The target is a right-handed beta helix domain-containing protein from Methylosinus.

Target sequence: MVVNSGLDSRHSAVHLDGGNCAYVQGAIHRCVGNGVMLDSTYGKLTNCLVQVNARDCMRGVALIGNPVSQPSNICVSKSTFVDNEIGVMISNAHGAFVVDSHIEGSRECGVLFQGKVGGYDSFVANCSFARNVVDVNQLHQSRNNFLIDNELESA

Starting binder sequence: SKPPSISEYIAKLFEAFNNGEITREEFEEAMEKLLKRVLKEKYSEEDVREIEKLKAELKVAEAEYLETGDPEIEKELIRLRNKLFEVYRRPKPN

This is the structural model for those sequences.
Amino acid sequence: MVVNSGLDSRHSAVHLDGGNCAYVQGAIHRCVGNGVMLDSTYGKLTNCLVQVNARDCMRGVALIGNPVSQPSNICVSKSTFVDNEIGVMISNAHGAFVVDSHIEGSRECGVLFQGKVGGYDSFVANCSFARNVVDVNQLHQSRNNFLIDNELESA
Amino acid sequence: SKPPSISEYIAKLFEAFNNGEITREEFEEAMEKLLKRVLKEKYSEEDVREIEKLKAELKVAEAEYLETGDPEIEKELIRLRNKLFEVYRRPKPN
Repeated sequence: MVVNSGLDSRHSAVHLDGGNCAYVQGAIHRCVGNGVMLDSTYGKLTNCLVQVNARDCMRGVALIGNPVSQPSNICVSKSTFVDNEIGVMISNAHGAFVVDSHIEGSRECGVLFQGKVGGYDSFVANCSFARNVVDVNQLHQSRNNFLIDNELESA
Repeated sequence: SKPPSISEYIAKLFEAFNNGEITREEFEEAMEKLLKRVLKEKYSEEDVREIEKLKAELKVAEAEYLETGDPEIEKELIRLRNKLFEVYRRPKPN
């Protein structure tokens, strides 16, 4: 089980480091780093649900893996991301589901797929985007991702 | 009468699992079936079978690597993922 506030109220709030079946819920403001860090670098992290309101963070939610260990089956739903540098970062991860959420005011991008093996087998579905520098950006080796029924900012 | 959207279905599966309404095995099976259905719209039946076979092999190899740290298993993981990504490069034509 994970708490919705950072170790220091001005820094990152939640760090999951390996494991299975976690639920993260809450409001996260002004984290210098990540609001929620879902990390498989030192142990596989799977089957997690994240429902947060993240504002003014470097990254609202960050999924972080490497070529041999990747977070998988991670759902971000019913969440809001406002004025972060990156709303949701998917870095060397697969089976990431960003659904039913609102991403607004991102200074770099709303959802970013990156890393040496990228993001893959992932969905961004039924999300609304507004005033992001880029709504969704897929870098490098990202493969087999589905962008479905999203509402992008109109001019 | 209207079936749930894919996003609604995904969210409900994760919530049901988090609430203890379904087991881990039931949740993982449901997610696998959902993804297989999505893949069938994008890839040939033969390639869907290959994707599933490679994902199963990857799952076994990942578990062995987590337990042993064996660099030969690390090489196998990289090889299997490269094979998977080759299949992802050949979707059905529209």

All structures here are computer models, and the effects on binding are estimates that no experiment has checked.

S7G/N18F is predicted to be helpful and becomes the baseline. On the binder's first helix, N18 touches only target Y23, whereas F18 spreads across target C21, A22, Y23, N47, C48 and L49. G7 gives up serine's hydrogen bond to target D100. Burying an aromatic ring plausibly outweighs that loss, though the substitutions are not tested separately.

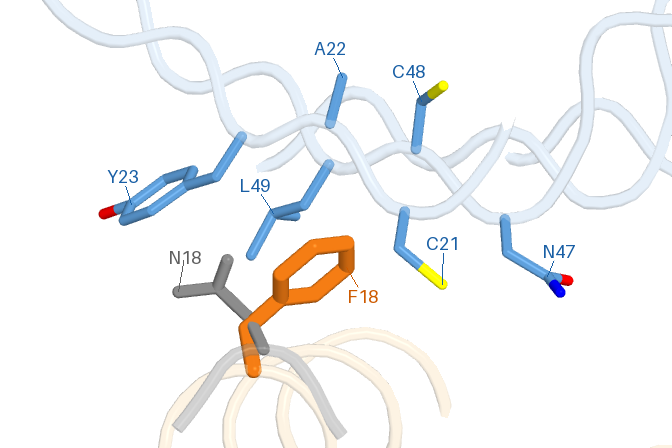
N18F beside target C21, Y23 and L49, with the old side chain in gray, the new one in orange and target residues in blue. These views use one predicted model apiece and draw its polar contacts as dashes; the description keeps to bonds found in a majority of the models.

E8R/F85Y leaves predicted binding essentially unchanged, so the baseline stays. R8 forms a salt bridge with target D100. On the fourth helix, Y85 keeps phenylalanine's contacts with target Y120 and R143 and adds a hydrogen bond to the target's V117 backbone. These new polar interactions may only repay the cost of displacing water.

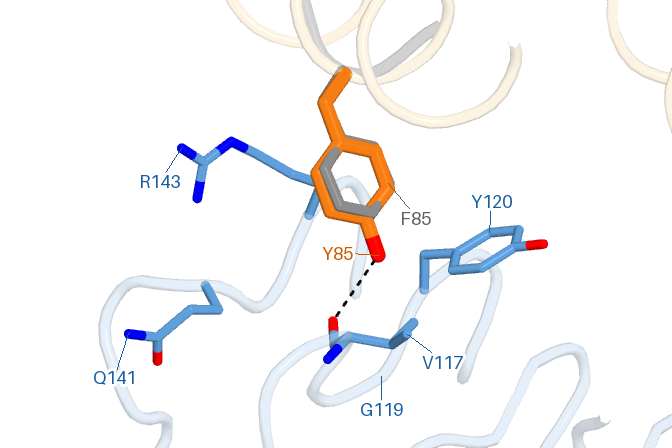
F85Y with target V117, Y120 and R143.

With A11T/L35Y, predicted affinity rises, and both substitutions are kept. A11 only grazes the target, while T11 rests against target S77 and K78 and hydrogen bonds to D100. On the second helix, L35 meets only target F123; Y35 also reaches F97 and D121 and bonds to the D121 backbone. Both new residues combine packing with a hydroxyl, which seems to suit these partly polar sites.

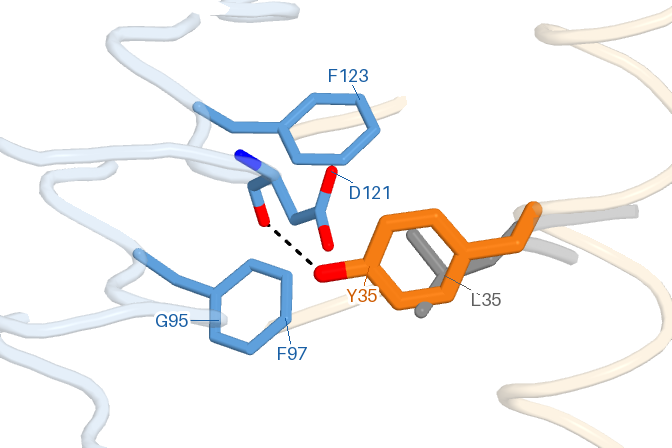
L35Y with target F97, D121 and F123.

I10V/M31R ranks lower and is dropped. I10 lies against target F97, V99 and F123, but the shorter valine retains only F97. R31 trades methionine's contact with target F97 for hydrogen bonds to N47 and N73. Thinner coverage of the hydrophobic patch is a likely cost, and putting a charge beside it could be another.

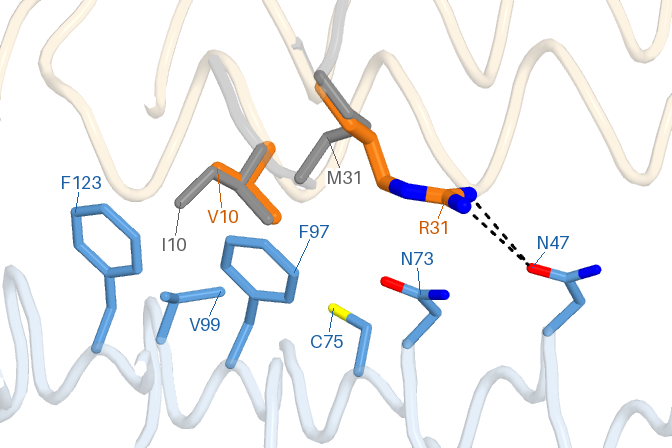
I10V and M31R with target N47, N73, F97, V99 and F123.

L66D/K75A/Y88F/R89D is expected to enhance affinity and becomes the new baseline. R89 sits near target R143, positive against positive, and D89 turns that repulsion into a salt bridge. On the third helix, D66 stays against target K44 and adds a hydrogen bond to its backbone. F88 loses tyrosine's bond to target D121 but still touches D121, R143 and N144. Binder position 75 has no lasting contact either way. Better charge matching is an attractive explanation, although no single substitution can be credited.

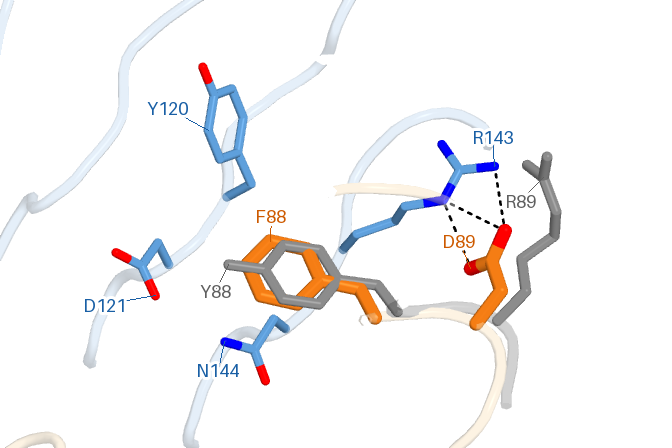
Y88F and R89D with target D121, R143 and N144.

Predicted affinity falls with I10F/F88L, which is not kept. F10 reaches the same target residues as isoleucine, F97, V99 and F123, so its extra bulk finds no new partner. L88 still meets target R143 and N144 but loses D121, and binder K55 also stops nestling against D121. Weaker packing there may be responsible.

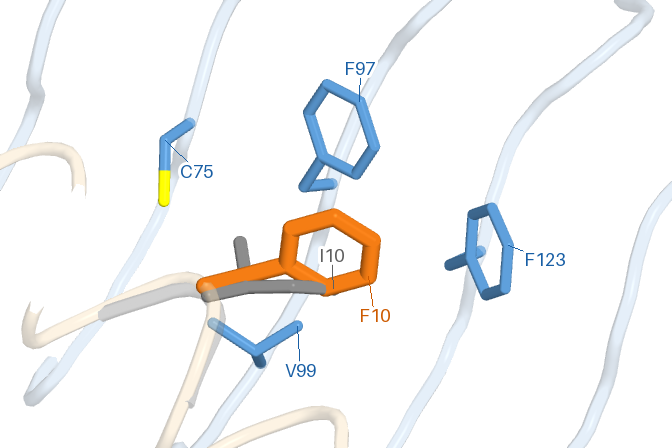
I10F with target F97, V99 and F123.

F17L/K55A/D66Q/L77M is predicted to be harmful, and the baseline holds. L17 loses phenylalanine's contact with target C21, and A55 removes the salt bridge to target D121. Q66 leaves target K44 to hydrogen bond with S69. M77 sits more firmly against target V68 than leucine does, but that apparently cannot offset losing charges placed beside oppositely charged partners.

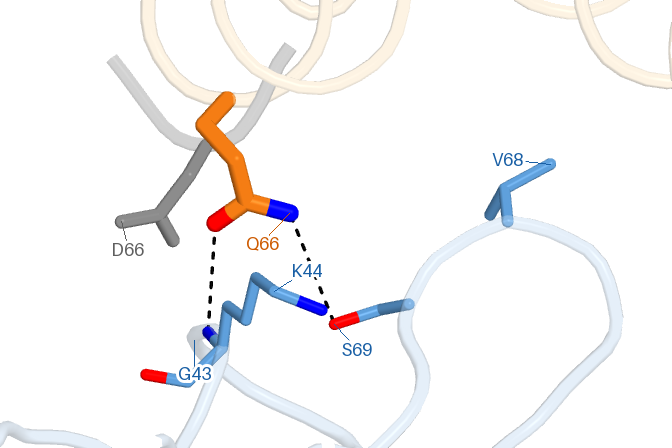
D66Q with target K44 and S69.

R24K/Y35K reduces predicted binding and is set aside. Binder position 24 only skims the target with either residue. K35, however, hardly reaches target F97 and abandons tyrosine's contacts with F123 and D121, including the backbone hydrogen bond. This is the likelier cause, since a flexible, charged chain is a poor substitute for a ring on an aromatic surface.

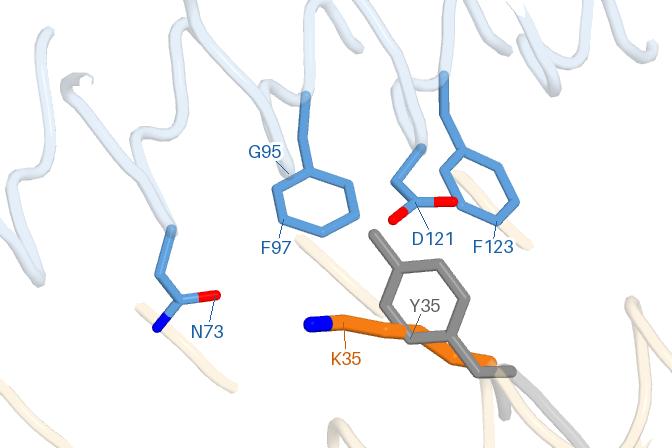
Y35K with target F97, D121 and F123.

G7K/F14W/R24S/L84V ranks far lower and is discarded. F14, on the first helix, fits against target L49, N73, C75 and F97. The larger W14 picks up target N47, C48 and I74 but leaves F97, while binder I10 loses target F123 and binder F18 loses target N47. K7 adds contact with target N126, and S24 and V84 give up only faint contacts. Tryptophan or lysine may be crowding the helix out of its preferred position.

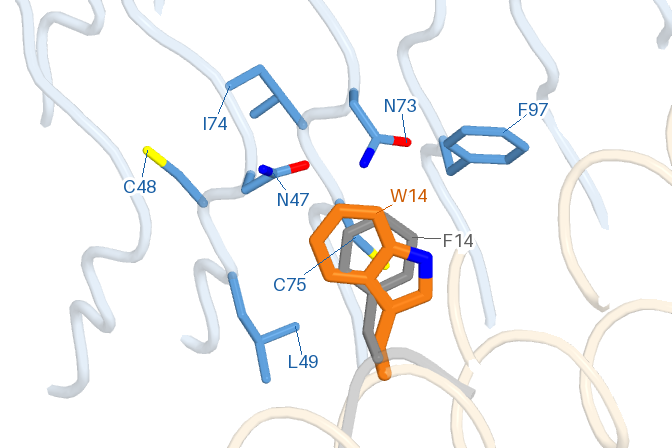
F14W with target N47, L49, N73, C75 and F97.

M31E/I78A is predicted to be harmless, but with no gain it is not carried forward. E31 exchanges methionine's contact with target F97 for a hydrogen bond to N73, and A78 loses isoleucine's contact with target V68. Binder L34 now meets target F123, perhaps compensating. Methionine therefore looks replaceable, which shifts suspicion in I10V/M31R toward the valine or toward arginine in particular.

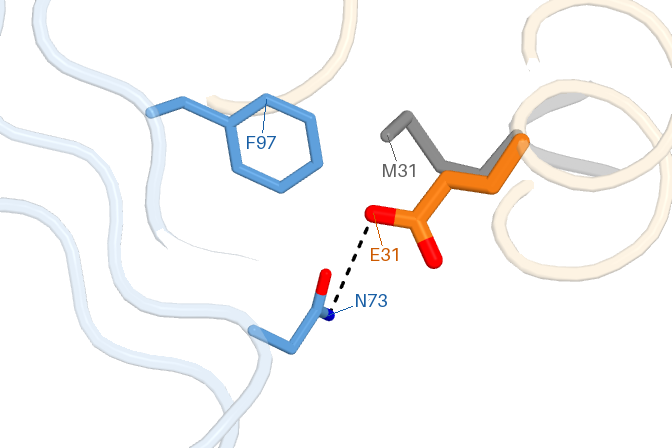
M31E with target N73 and F97.

A16Q/R24K/Y35L/A75K is expected to reduce affinity, so nothing is adopted. Binder positions 16 and 75 stay clear of the target, and position 24 remains marginal. L35 keeps target F123 but loses F97 and D121, along with the backbone bond. Being hydrophobic is apparently not enough here; tyrosine's reach and hydroxyl seem to matter too.

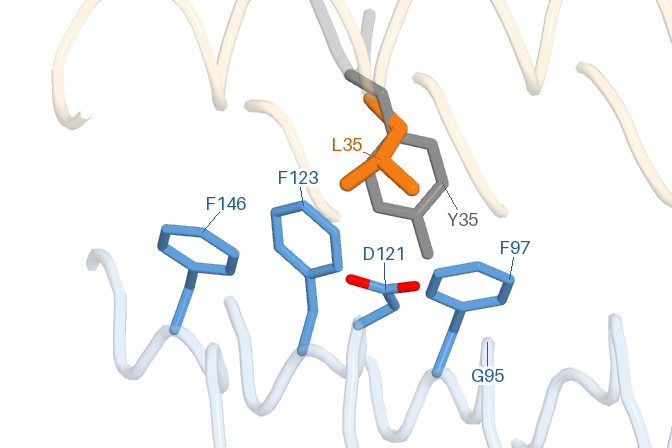
Y35L with target F97, D121 and F123.

Predicted binding is reduced for G7L/F18S, leaving the baseline in place. S18 merely brushes target Y23 and L49, vacating the broad surface that phenylalanine covers. L7 gains target F123 and I148, but neighboring binder I6 loses those same residues, so this looks like an exchange with little benefit. The result fits an important role for F18, though L7 may share the blame.

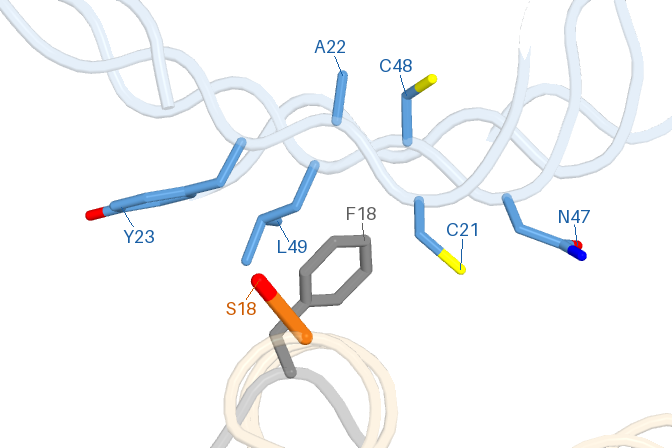
F18S with target C21, Y23 and L49.

R24S/K42Q ranks about level with the baseline and is not retained. S24 drops arginine's glancing contacts with target N20, C21 and N47. Q42, like lysine, only grazes target N144 and F146. Both positions appear peripheral, which suggests that R24S contributes little to the large drop for G7K/F14W/R24S/L84V.

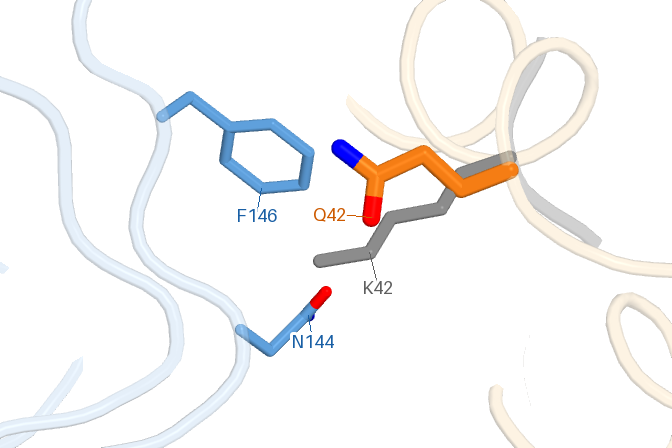
K42Q with target N144 and F146.

For T11S/V38W/E62Q/D89Y, predicted affinity falls sharply, and the baseline stands. S11 hydrogen bonds to target S77 but loses threonine's packing and its bond to D100. Q62 forfeits the salt bridge to target K44 and the bond to H94, bonding instead to the V68 backbone. Y89 replaces the salt bridge to target R143 with a hydrogen bond. W38 adds target I148 to valine's F123 and F146, while binder I6 loses F123. Neutralizing the acidic residues probably hurts, but the other substitutions could contribute.

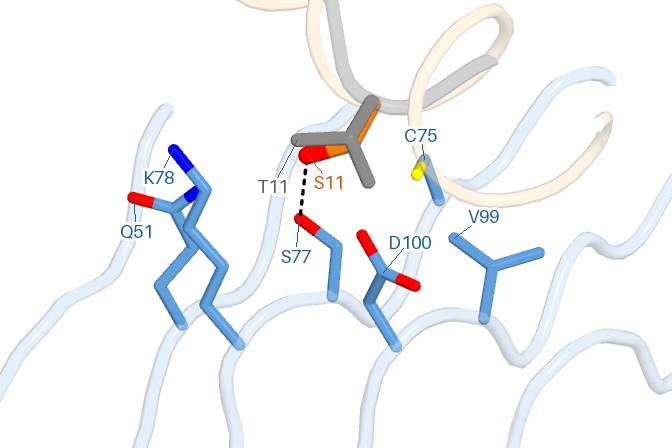
T11S with target S77, K78 and D100.

I10V/R24K/Y35L/E57Q ranks lower and is also left behind. V10 keeps target F97 and F123 but misses V99. L35 now touches only target F97, losing F123 and D121, and binder V38 slips off target F123 as well. K24 stays marginal, and position 57 is away from the target with either residue. Shrinking both side chains over the hydrophobic patch is the most plausible cause.

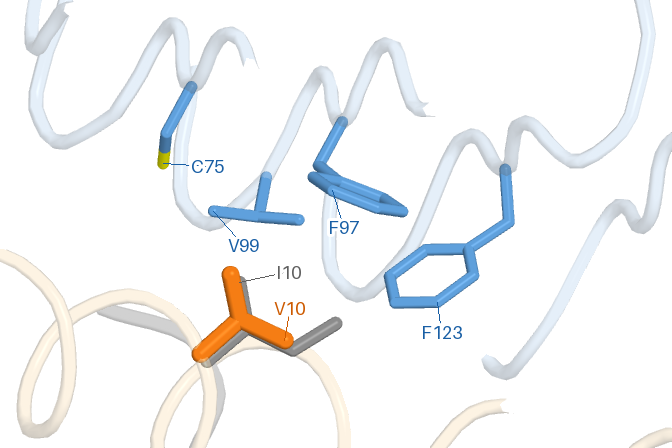
I10V with target F97, V99 and F123.

The best design is the baseline reached with L66D/K75A/Y88F/R89D, which also carries S7G/N18F and A11T/L35Y. It ranks far above the starting binder, and its interface is modeled with confidence.

Final binder sequence: SKPPSIGEYITKLFEAFFNGEITREEFEEAMEKLYKRVLKEKYSEEDVREIEKLKAELKVAEAEYDETGDPEIEAELIRLRNKLFEVFDRPKPN

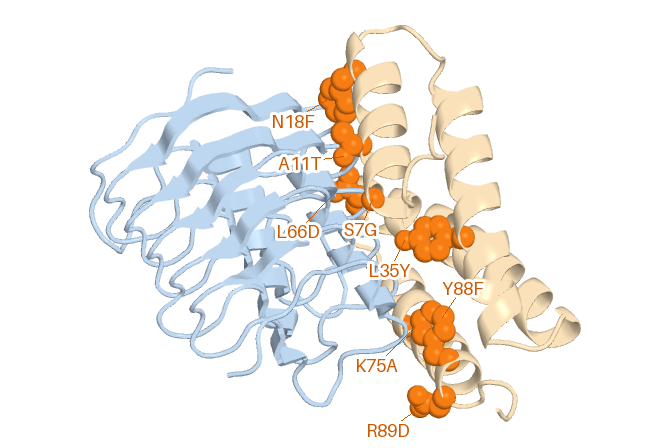
The final complex, with the target in pale blue, the binder in pale orange and side chains that differ from the start as orange spheres.

The predictions favor a binder that covers the target's hydrophobic strand surface with well-fitted side chains. That means I10 against target F97, V99 and F123, F14 between target L49 and F97, and F18 over the target patch around Y23. Y35 spans target F97 and F123 while bonding to the D121 backbone, and T11 supplies a small polar side chain beside target S77 and D100.

Around that core, the models favor complementary charges: binder K55 for target D121, binder E62 and D66 near target K44, and binder D89 for target R143, with F88 alongside. Binder positions 24, 31, 42 and 78 look more tolerant, and extra polar bonds from positions 8 and 85 bring no evident gain.

Because the substitutions come in groups, these assignments remain inferences. The predictions argue against shrinking binder positions 10, 11, 18, 35 or 88, adding bulk at 7, 10, 14 or 38, and removing the charges that pair with the target.